Q: A lone cysteine sits on a strand in the binding site of this target, the ribbon-helix-helix protein CopG domain-containing protein.

The target sequence is: MKKIIDNRRYDTDTAKEIGCDGYSNRSDFGFWQETLYQKRTGEFFLHGEGGPSSKYAKTVGQNEWTGGEKIIPLSFENARDWAEKHLEADEYEAVFGPVEEDDSKRLISLSLSNMAVETLKRLAAESGKSQSEIVTEMILK

The starting minibinder, 64 residues long, is: QRLSPREREEFERLFREKLRGIEEDFEEYAEEYLRTGDRKGFERNVRIVIKQFRRAYREYERRQ

The predicted pose of the binder on its target:
Amino acid sequence: MKKIIDNRRYDTDTAKEIGCDGYSNRSDFGFWQETLYQKRTGEFFLHGEGGPSSKYAKTVGQNEWTGGEKIIPLSFENARDWAEKHLEADEYEAVFGPVEEDDSKRLISLSLSNMAVETLKRLAAESGKSQSEIVTEMILK
Amino acid sequence: QRLSPREREEFERLFREKLRGIEEDFEEYAEEYLRTGDRKGFERNVRIVIKQFRRAYREYERRQ
């Protein structure tokens, strides 16, 4: 499905499929299916479809309903909330990173200017804190 | 926590009914694939069937 919404392109053929959830099959009036996508820009959207008794139903007249489908742009927070409810943990963490239950630490590598490195060494020496602690505190401020 | 023999029998019947519904869903998805050739759609449908089965199984275990 391809759609332009608020001057942004959403295309289920080119976007990365993150995961999906659903209910029943197409012979059920209550059938629905939702798939989370991520654009190359990093933006999220949902493709939803369903039967005449689903939230994707569309009226075709008075008291007449049909199945439908929709593209729904999502904020980062709404995409994360959807993924938490609907995806397996591995699917979720592949996109949003590992869930941290406490203030655990991870190793990363950075290339910094000579001035930044010398400043970091000085701050660590003055405070008695590690370079990692100094960087952590500066970022979380 | 123990279910009575009658309670366990009814729960197993409901679980078997759920499994039969999942088999029917899979047949519908396979027929759709054969009609449309949509492999990604079929793979997506299969993942959803597995999620539905896991939900039913987790509910069964929770009531043991």

How do the two meet?

A: The binder's second helix lies across target Cys20, Asp21, Gly22 and Gln33, while its first helix meets the target loop of Ser24, Asn25 and Arg26. All structures and outcomes here are computed, not measured.

Q: Might a binder with glutamine in place of Asp25 and serine in place of Arg44 bind more poorly?

A: Yes, far poorer binding is expected. Binder Asp25 hydrogen-bonds to target Asn25, and binder Arg44 forms a salt bridge with target Glu17 while resting against Cys20 and Thr35. Serine lacks that reach and charge, but the variant cannot be placed reliably, and neither mutation can be blamed alone.

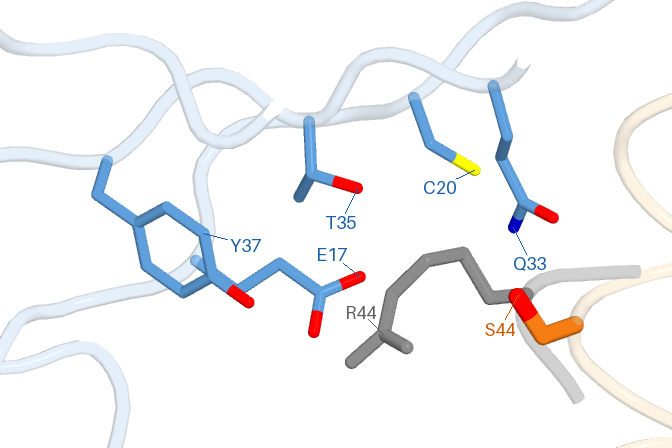
Serine in place of binder Arg44 near target Glu17, Cys20 and Thr35, with the old side chain gray, the new one orange and target residues blue. Each close-up shows one of several predicted models, with close polar atoms joined by dashes; only those that persist from model to model count as bonds in the text.

Q: Does leucine in place of Ile48, with alanine in place of Glu61, make the binder stickier?

A: No, it is predicted to be less sticky. Binder Ile48 covers target Cys20 through Gly22 and Gln33, whereas binder Glu61 has no lasting contact. Leucine's different branching may fit these strands less well, though there is no dependable pose to confirm it.

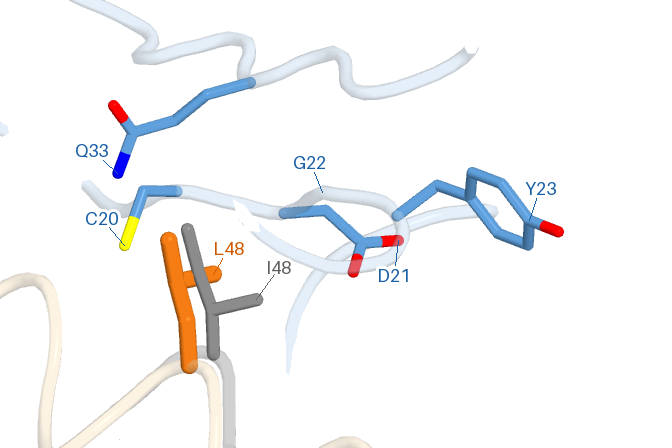
Leucine in place of binder Ile48, beside target Cys20, Asp21, Gly22 and Gln33.

Q: Is it worth putting arginine in place of Glu32 and phenylalanine in place of Val49?

A: Not for binding; little change is expected, so the start remains the running best. Binder Glu32's salt bridge with target Arg26 gives way to neighboring positive charges. Binder Asp25 shifts its hydrogen bond from target Asn25 to the Arg26 backbone, perhaps compensating. Binder position 49 makes no steady contact either way.

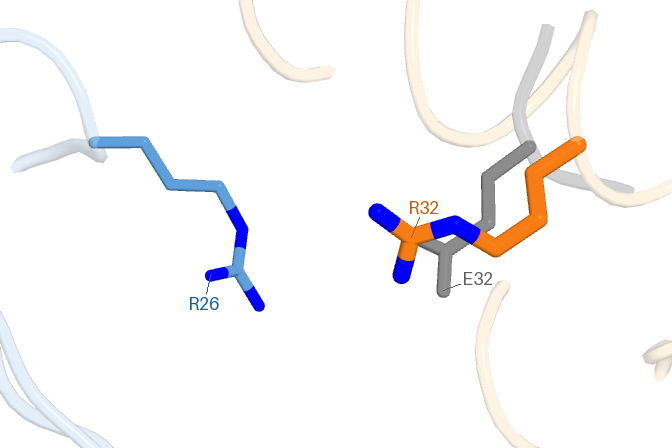
Arginine in place of binder Glu32 near target Arg26, with the old binder laid onto the new pose.

Q: Does valine in place of Gln52 reduce the binder's affinity?

A: No, it greatly raises predicted affinity, and this becomes the running best. The glutamine hydrogen-bonds to the backbone of target Gly22; valine instead nestles against target Tyr23 and Ser24, suggesting that a compact nonpolar group suits this spot. The first helix also adjusts, with binder Asp25 and Tyr29 gaining hydrogen bonds to target Arg26 as some contacts with Asn25 go.

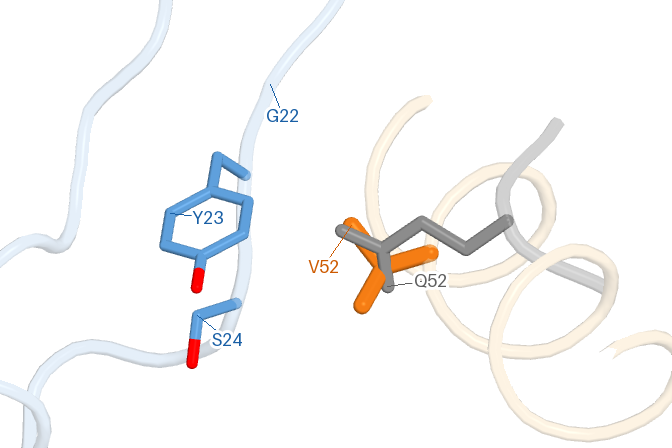
Valine in place of binder Gln52, beside target Gly22, Tyr23 and Ser24.

Q: Might glycine in place of Lys51 weaken that design's binding?

A: Yes, much weaker binding is expected. Binder Lys51 hydrogen-bonds to the backbones of target Cys20 and His86 and lies against Asp21. Glycine removes the side chain linking that strand and loop, and may loosen the second helix too. No trustworthy pose emerges.

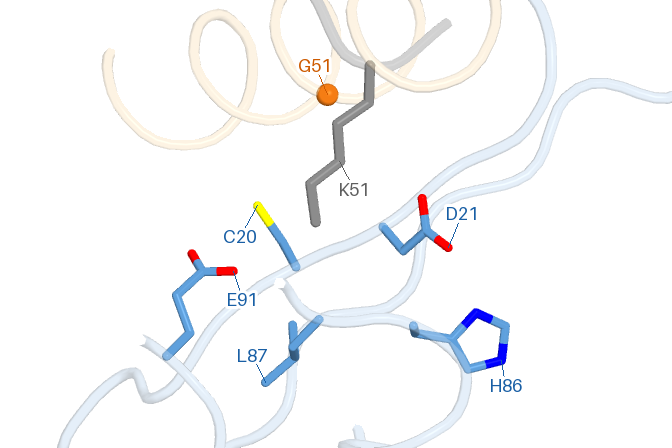
Glycine in place of binder Lys51, near target Cys20, Asp21, His86 and Glu91.

Q: Is the binder stickier with glutamate in place of Arg16 and glutamine in place of Val52?

A: No, it is modelled as less sticky. Binder Gln52 recovers its bond to the target Gly22 backbone but gives up valine's packing, and the first helix returns to its starting loop contacts. Binder position 16 has no regular partner, so the reversal at 52 is the likelier cause.

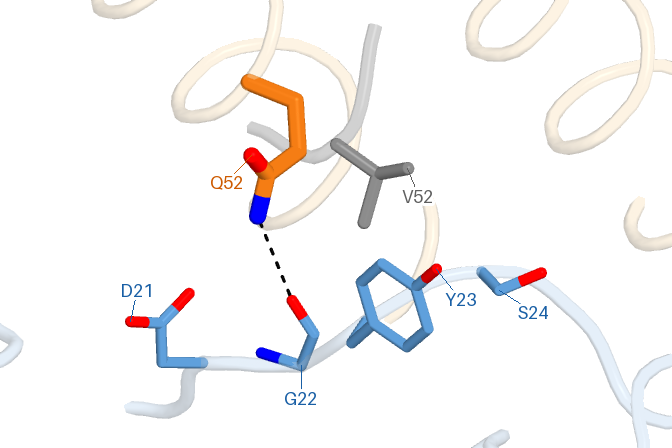
Glutamine in place of binder Val52, beside target Gly22, Tyr23 and Ser24.

Q: What about leucine in place of Ile22 and valine in place of Ile48? Worth it?

A: Probably, yes. A gain in binding is predicted, and both mutations join the running best. Binder Val48 keeps isoleucine's strand contacts with less bulk, while binder Leu22 grazes target Ser24 as well as Asn25. Binder Asn45 gains a hydrogen bond to target Gln33 as binder Tyr29 loses one, and binder Lys51 gains a salt bridge with target Glu91. The second helix may seat better, but the mutations' shares cannot be separated.

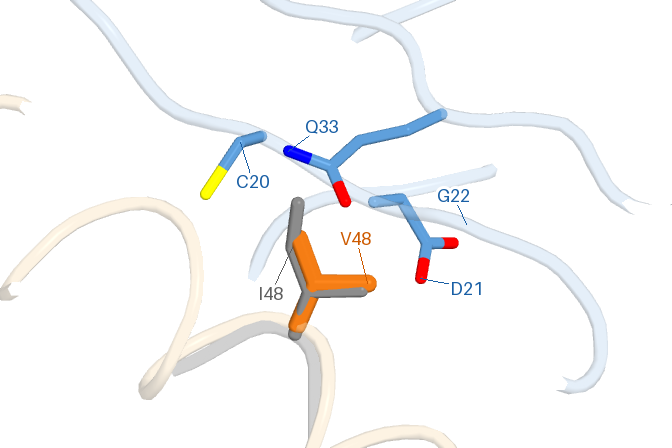
Valine in place of binder Ile48, beside target Cys20, Asp21, Gly22 and Gln33.

Q: Does glutamate in place of Leu22 lower affinity?

A: Yes, computed affinity falls. Either side chain only skims target Ser24 and Asn25, so the contacts do not explain the loss.

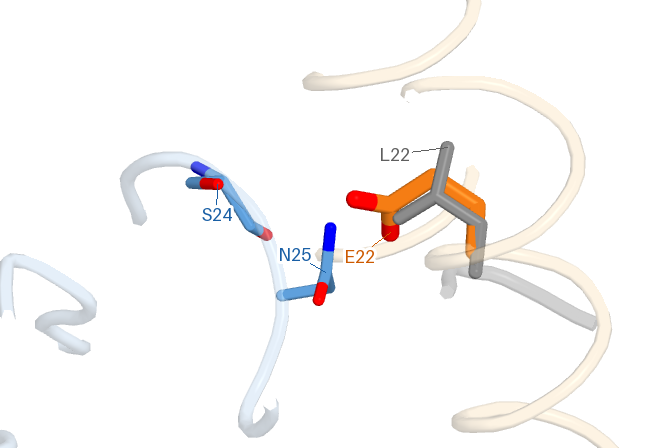
Glutamate in place of binder Leu22, near target Ser24 and Asn25.

Q: Might the variant with alanine in place of Leu22 bind more poorly?

A: Yes, poorer binding is expected. Alanine brushes target Asn25 but no longer Ser24, and contact with target Gly22 passes from binder Val48 to Val52. Together with the previous step, this suggests that leucine's nonpolar bulk matters despite its light contact.

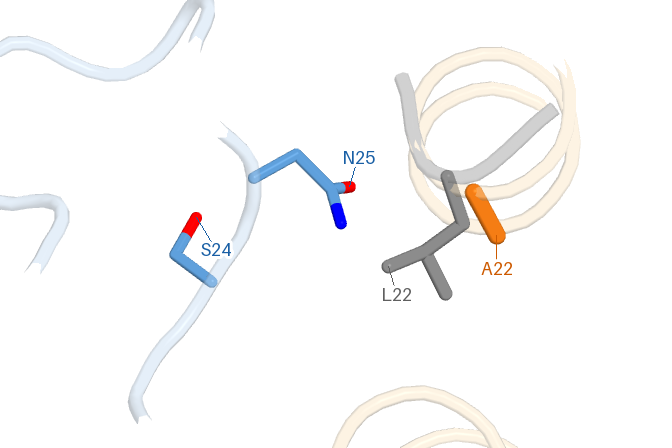
Alanine in place of binder Leu22, near target Ser24 and Asn25.

Q: Do aspartate in place of Tyr29 and arginine in place of Glu31 make the binder stickier?

A: No, the prediction is less sticky. Binder Tyr29 both lies against target Arg26 and hydrogen-bonds to it. Afterward, binder Asp29, Asp25 and Glu28 all form salt bridges with that arginine, while binder position 31 stays unengaged. Salt bridges exposed to water may be a poor trade for the ring's packing, although this step does not isolate that.

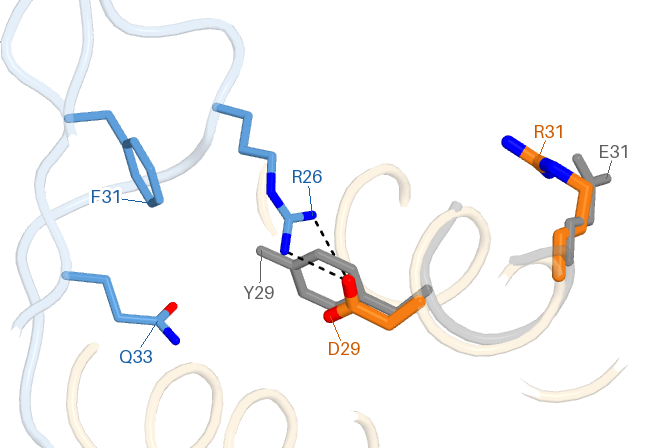
Aspartate in place of binder Tyr29 and arginine in place of Glu31, with target Arg26, Phe31 and Gln33.

Q: Would histidine in place of Leu22 and methionine in place of Val52 be worthwhile?

A: Probably not; binding is predicted to fall sharply. Both original residues sit by target Ser24, with binder Val52 also meeting target Tyr23. Methionine may be too long there and histidine too polar, but the variant's placement is too uncertain to tell.

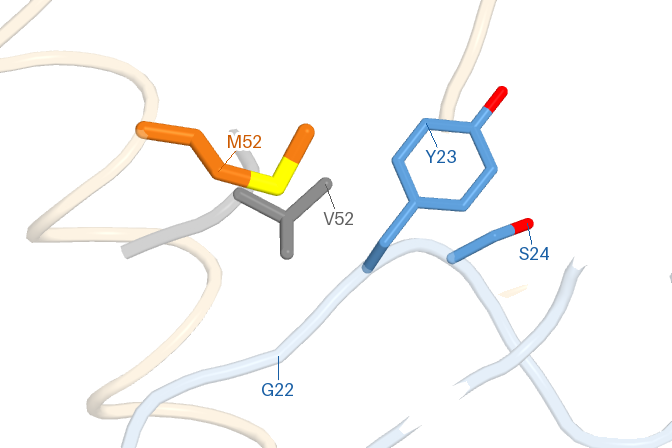
Methionine in place of binder Val52, beside target Gly22, Tyr23 and Ser24.

Q: Does leucine in place of Lys18, with arginine in place of Glu24, reduce affinity?

A: No, it raises predicted affinity, and the pair carries forward into the running best. Binder Lys18 hardly reaches target Asn25, whereas leucine settles against target Ser24. Binder position 24 has no stable contact before or after, and binder Val48 loses touch with target Gly22. The new packing is a plausible cause, though the charge changes could contribute.

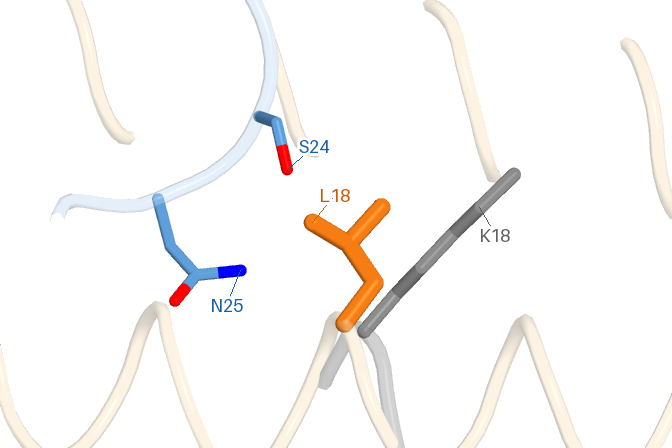
Leucine in place of binder Lys18, near target Ser24 and Asn25.

Q: Might phenylalanine in place of Leu18 and lysine in place of Leu22 give poorer binding?

A: Yes, far poorer binding is expected. Binder Phe18 meets target Asn25 instead of Ser24, and binder Lys22 hydrogen-bonds to both, where leucine only grazes them. Meanwhile binder Val52 loses target Tyr23. The added polar bonds may not repay the disturbed packing.

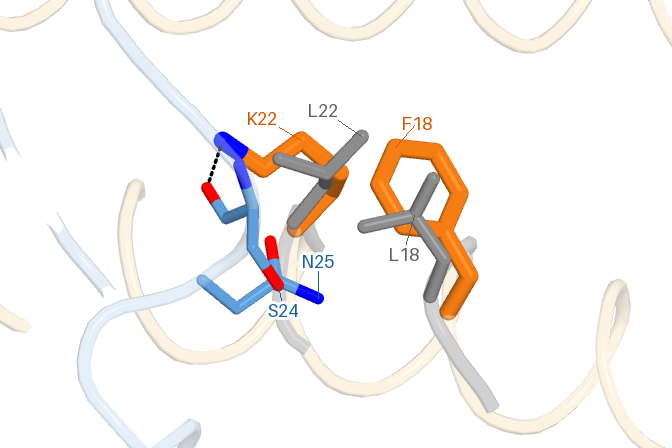
Lysine in place of binder Leu22 and phenylalanine in place of Leu18, near target Ser24 and Asn25.

Q: Does alanine in place of Leu22, plus tryptophan in place of Arg44, make it stickier?

A: No, it is computed to be far less sticky, and its position on the target is unresolved. The alanine is already unfavorable alone. Tryptophan cannot reproduce binder Arg44's salt bridge with target Glu17, and its rigid ring may fit poorly by target Cys20 and Thr35.

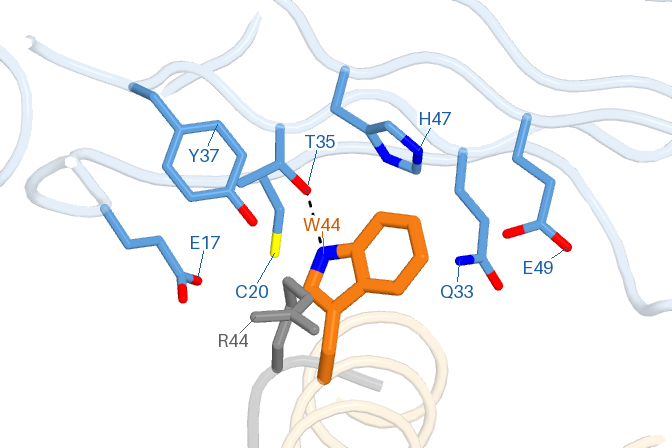
Tryptophan in place of binder Arg44, near target Glu17, Cys20, Thr35 and Tyr37.

Q: Are tyrosine in place of Leu18 and threonine in place of Val52 worth making?

A: Probably not; a large drop in binding is predicted. Binder Tyr18 keeps contact with target Ser24 and bonds through its backbone to target Asn25. Binder Thr52 retains target Gly22 and Tyr23 but loses Ser24. Threonine resembles valine in shape, so burying its hydroxyl may be costly, though the tyrosine could also be responsible.

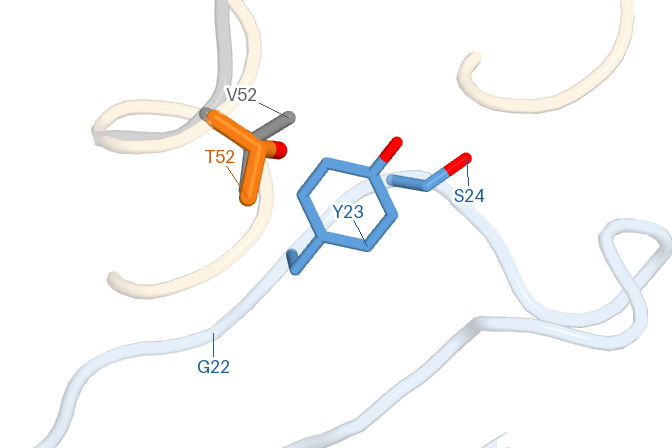
Threonine in place of binder Val52, beside target Gly22, Tyr23 and Ser24.

Q: Do arginine in place of Leu18 and glutamate in place of Lys51 reduce affinity?

A: Yes, modelled affinity drops steeply. Binder Arg18 loses leucine's hold on target Ser24. Binder Glu51 forfeits lysine's backbone bonds and salt bridge, and sits near target Glu88 and Glu91, which probably repel it. Binder Arg44 also leaves target Glu17 and Cys20, and a new salt bridge from binder Arg58 to target Glu88 apparently cannot compensate.

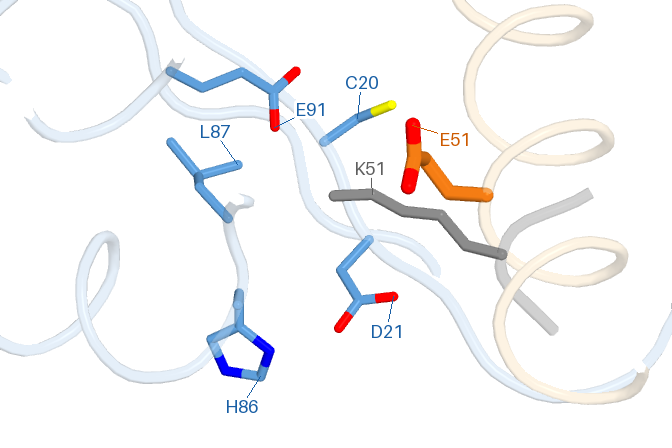
Glutamate in place of binder Lys51, near target Cys20, Asp21, His86 and Glu91.

Q: Might glutamate in place of Asp25 and glutamine in place of Val48 weaken binding?

A: Yes, much weaker binding is expected, with no reliable pose. Binder Asp25 bonds to the target Arg26 backbone, and binder Val48 rests on target Cys20, Asp21 and Gln33. Both replacements are longer, and glutamine is polar where valine is not, so either could spoil a close fit.

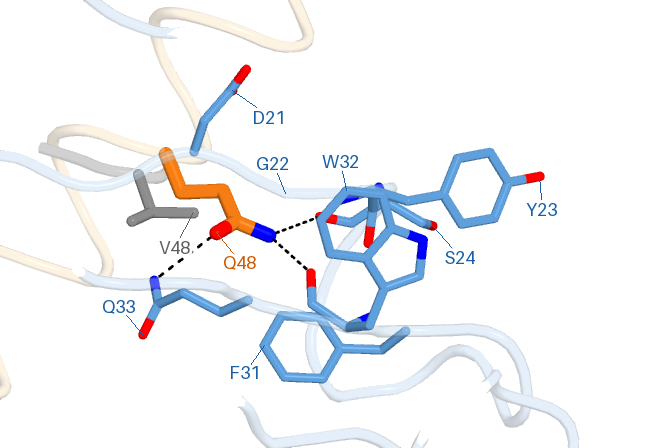
Glutamine in place of binder Val48, near target Asp21, Gly22 and Gln33.

Q: Which design comes out best overall?

A: The one with leucine in place of Lys18 and of Ile22, arginine in place of Glu24, and valine in place of Ile48 and of Gln52. It is predicted to bind far better than the start, with a confidently modelled interface.

Its sequence is: QRLSPREREEFERLFRELLRGLERDFEEYAEEYLRTGDRKGFERNVRVVIKVFRRAYREYERRQ

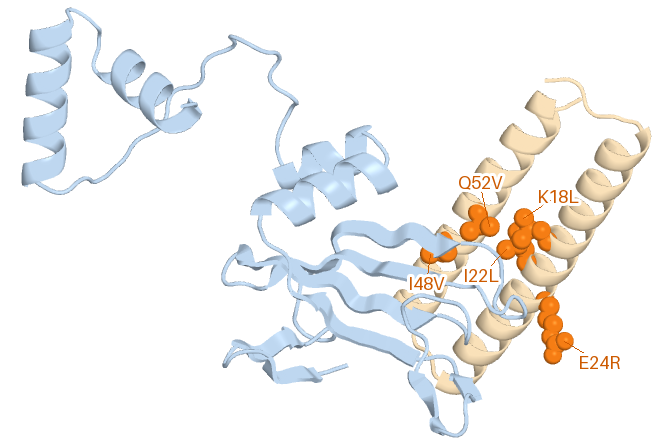
The whole final complex, with the target pale blue, the binder pale orange and side chains that differ from the start as orange spheres.

Q: So what does this target want from a binder?

A: The predictions favor compact nonpolar side chains on the second helix: valine at binder position 52 against target Gly22 through Ser24, the clearest gain, and valine at 48 over the target's strands. Around them they favor positive charges, with binder Arg44 and Arg47 facing target Glu17, binder Lys51 facing target Glu91, and binder Arg55 facing target Asp21. Binder Asn45 adds a hydrogen bond to target Gln33.

On the first helix, they favor leucines at 18 and 22 beside the target loop, with binder Asp25 and Tyr29 holding target Arg26. They disfavor losing binder Lys51, or making binder position 22 small or acidic. Paired mutations also argue, less directly, against replacing binder Arg44, putting aromatic or charged residues at 18, or using longer or polar side chains at 48 and 52. Extra hydrogen bonds and salt bridges are not favored when they come at the cost of close packing.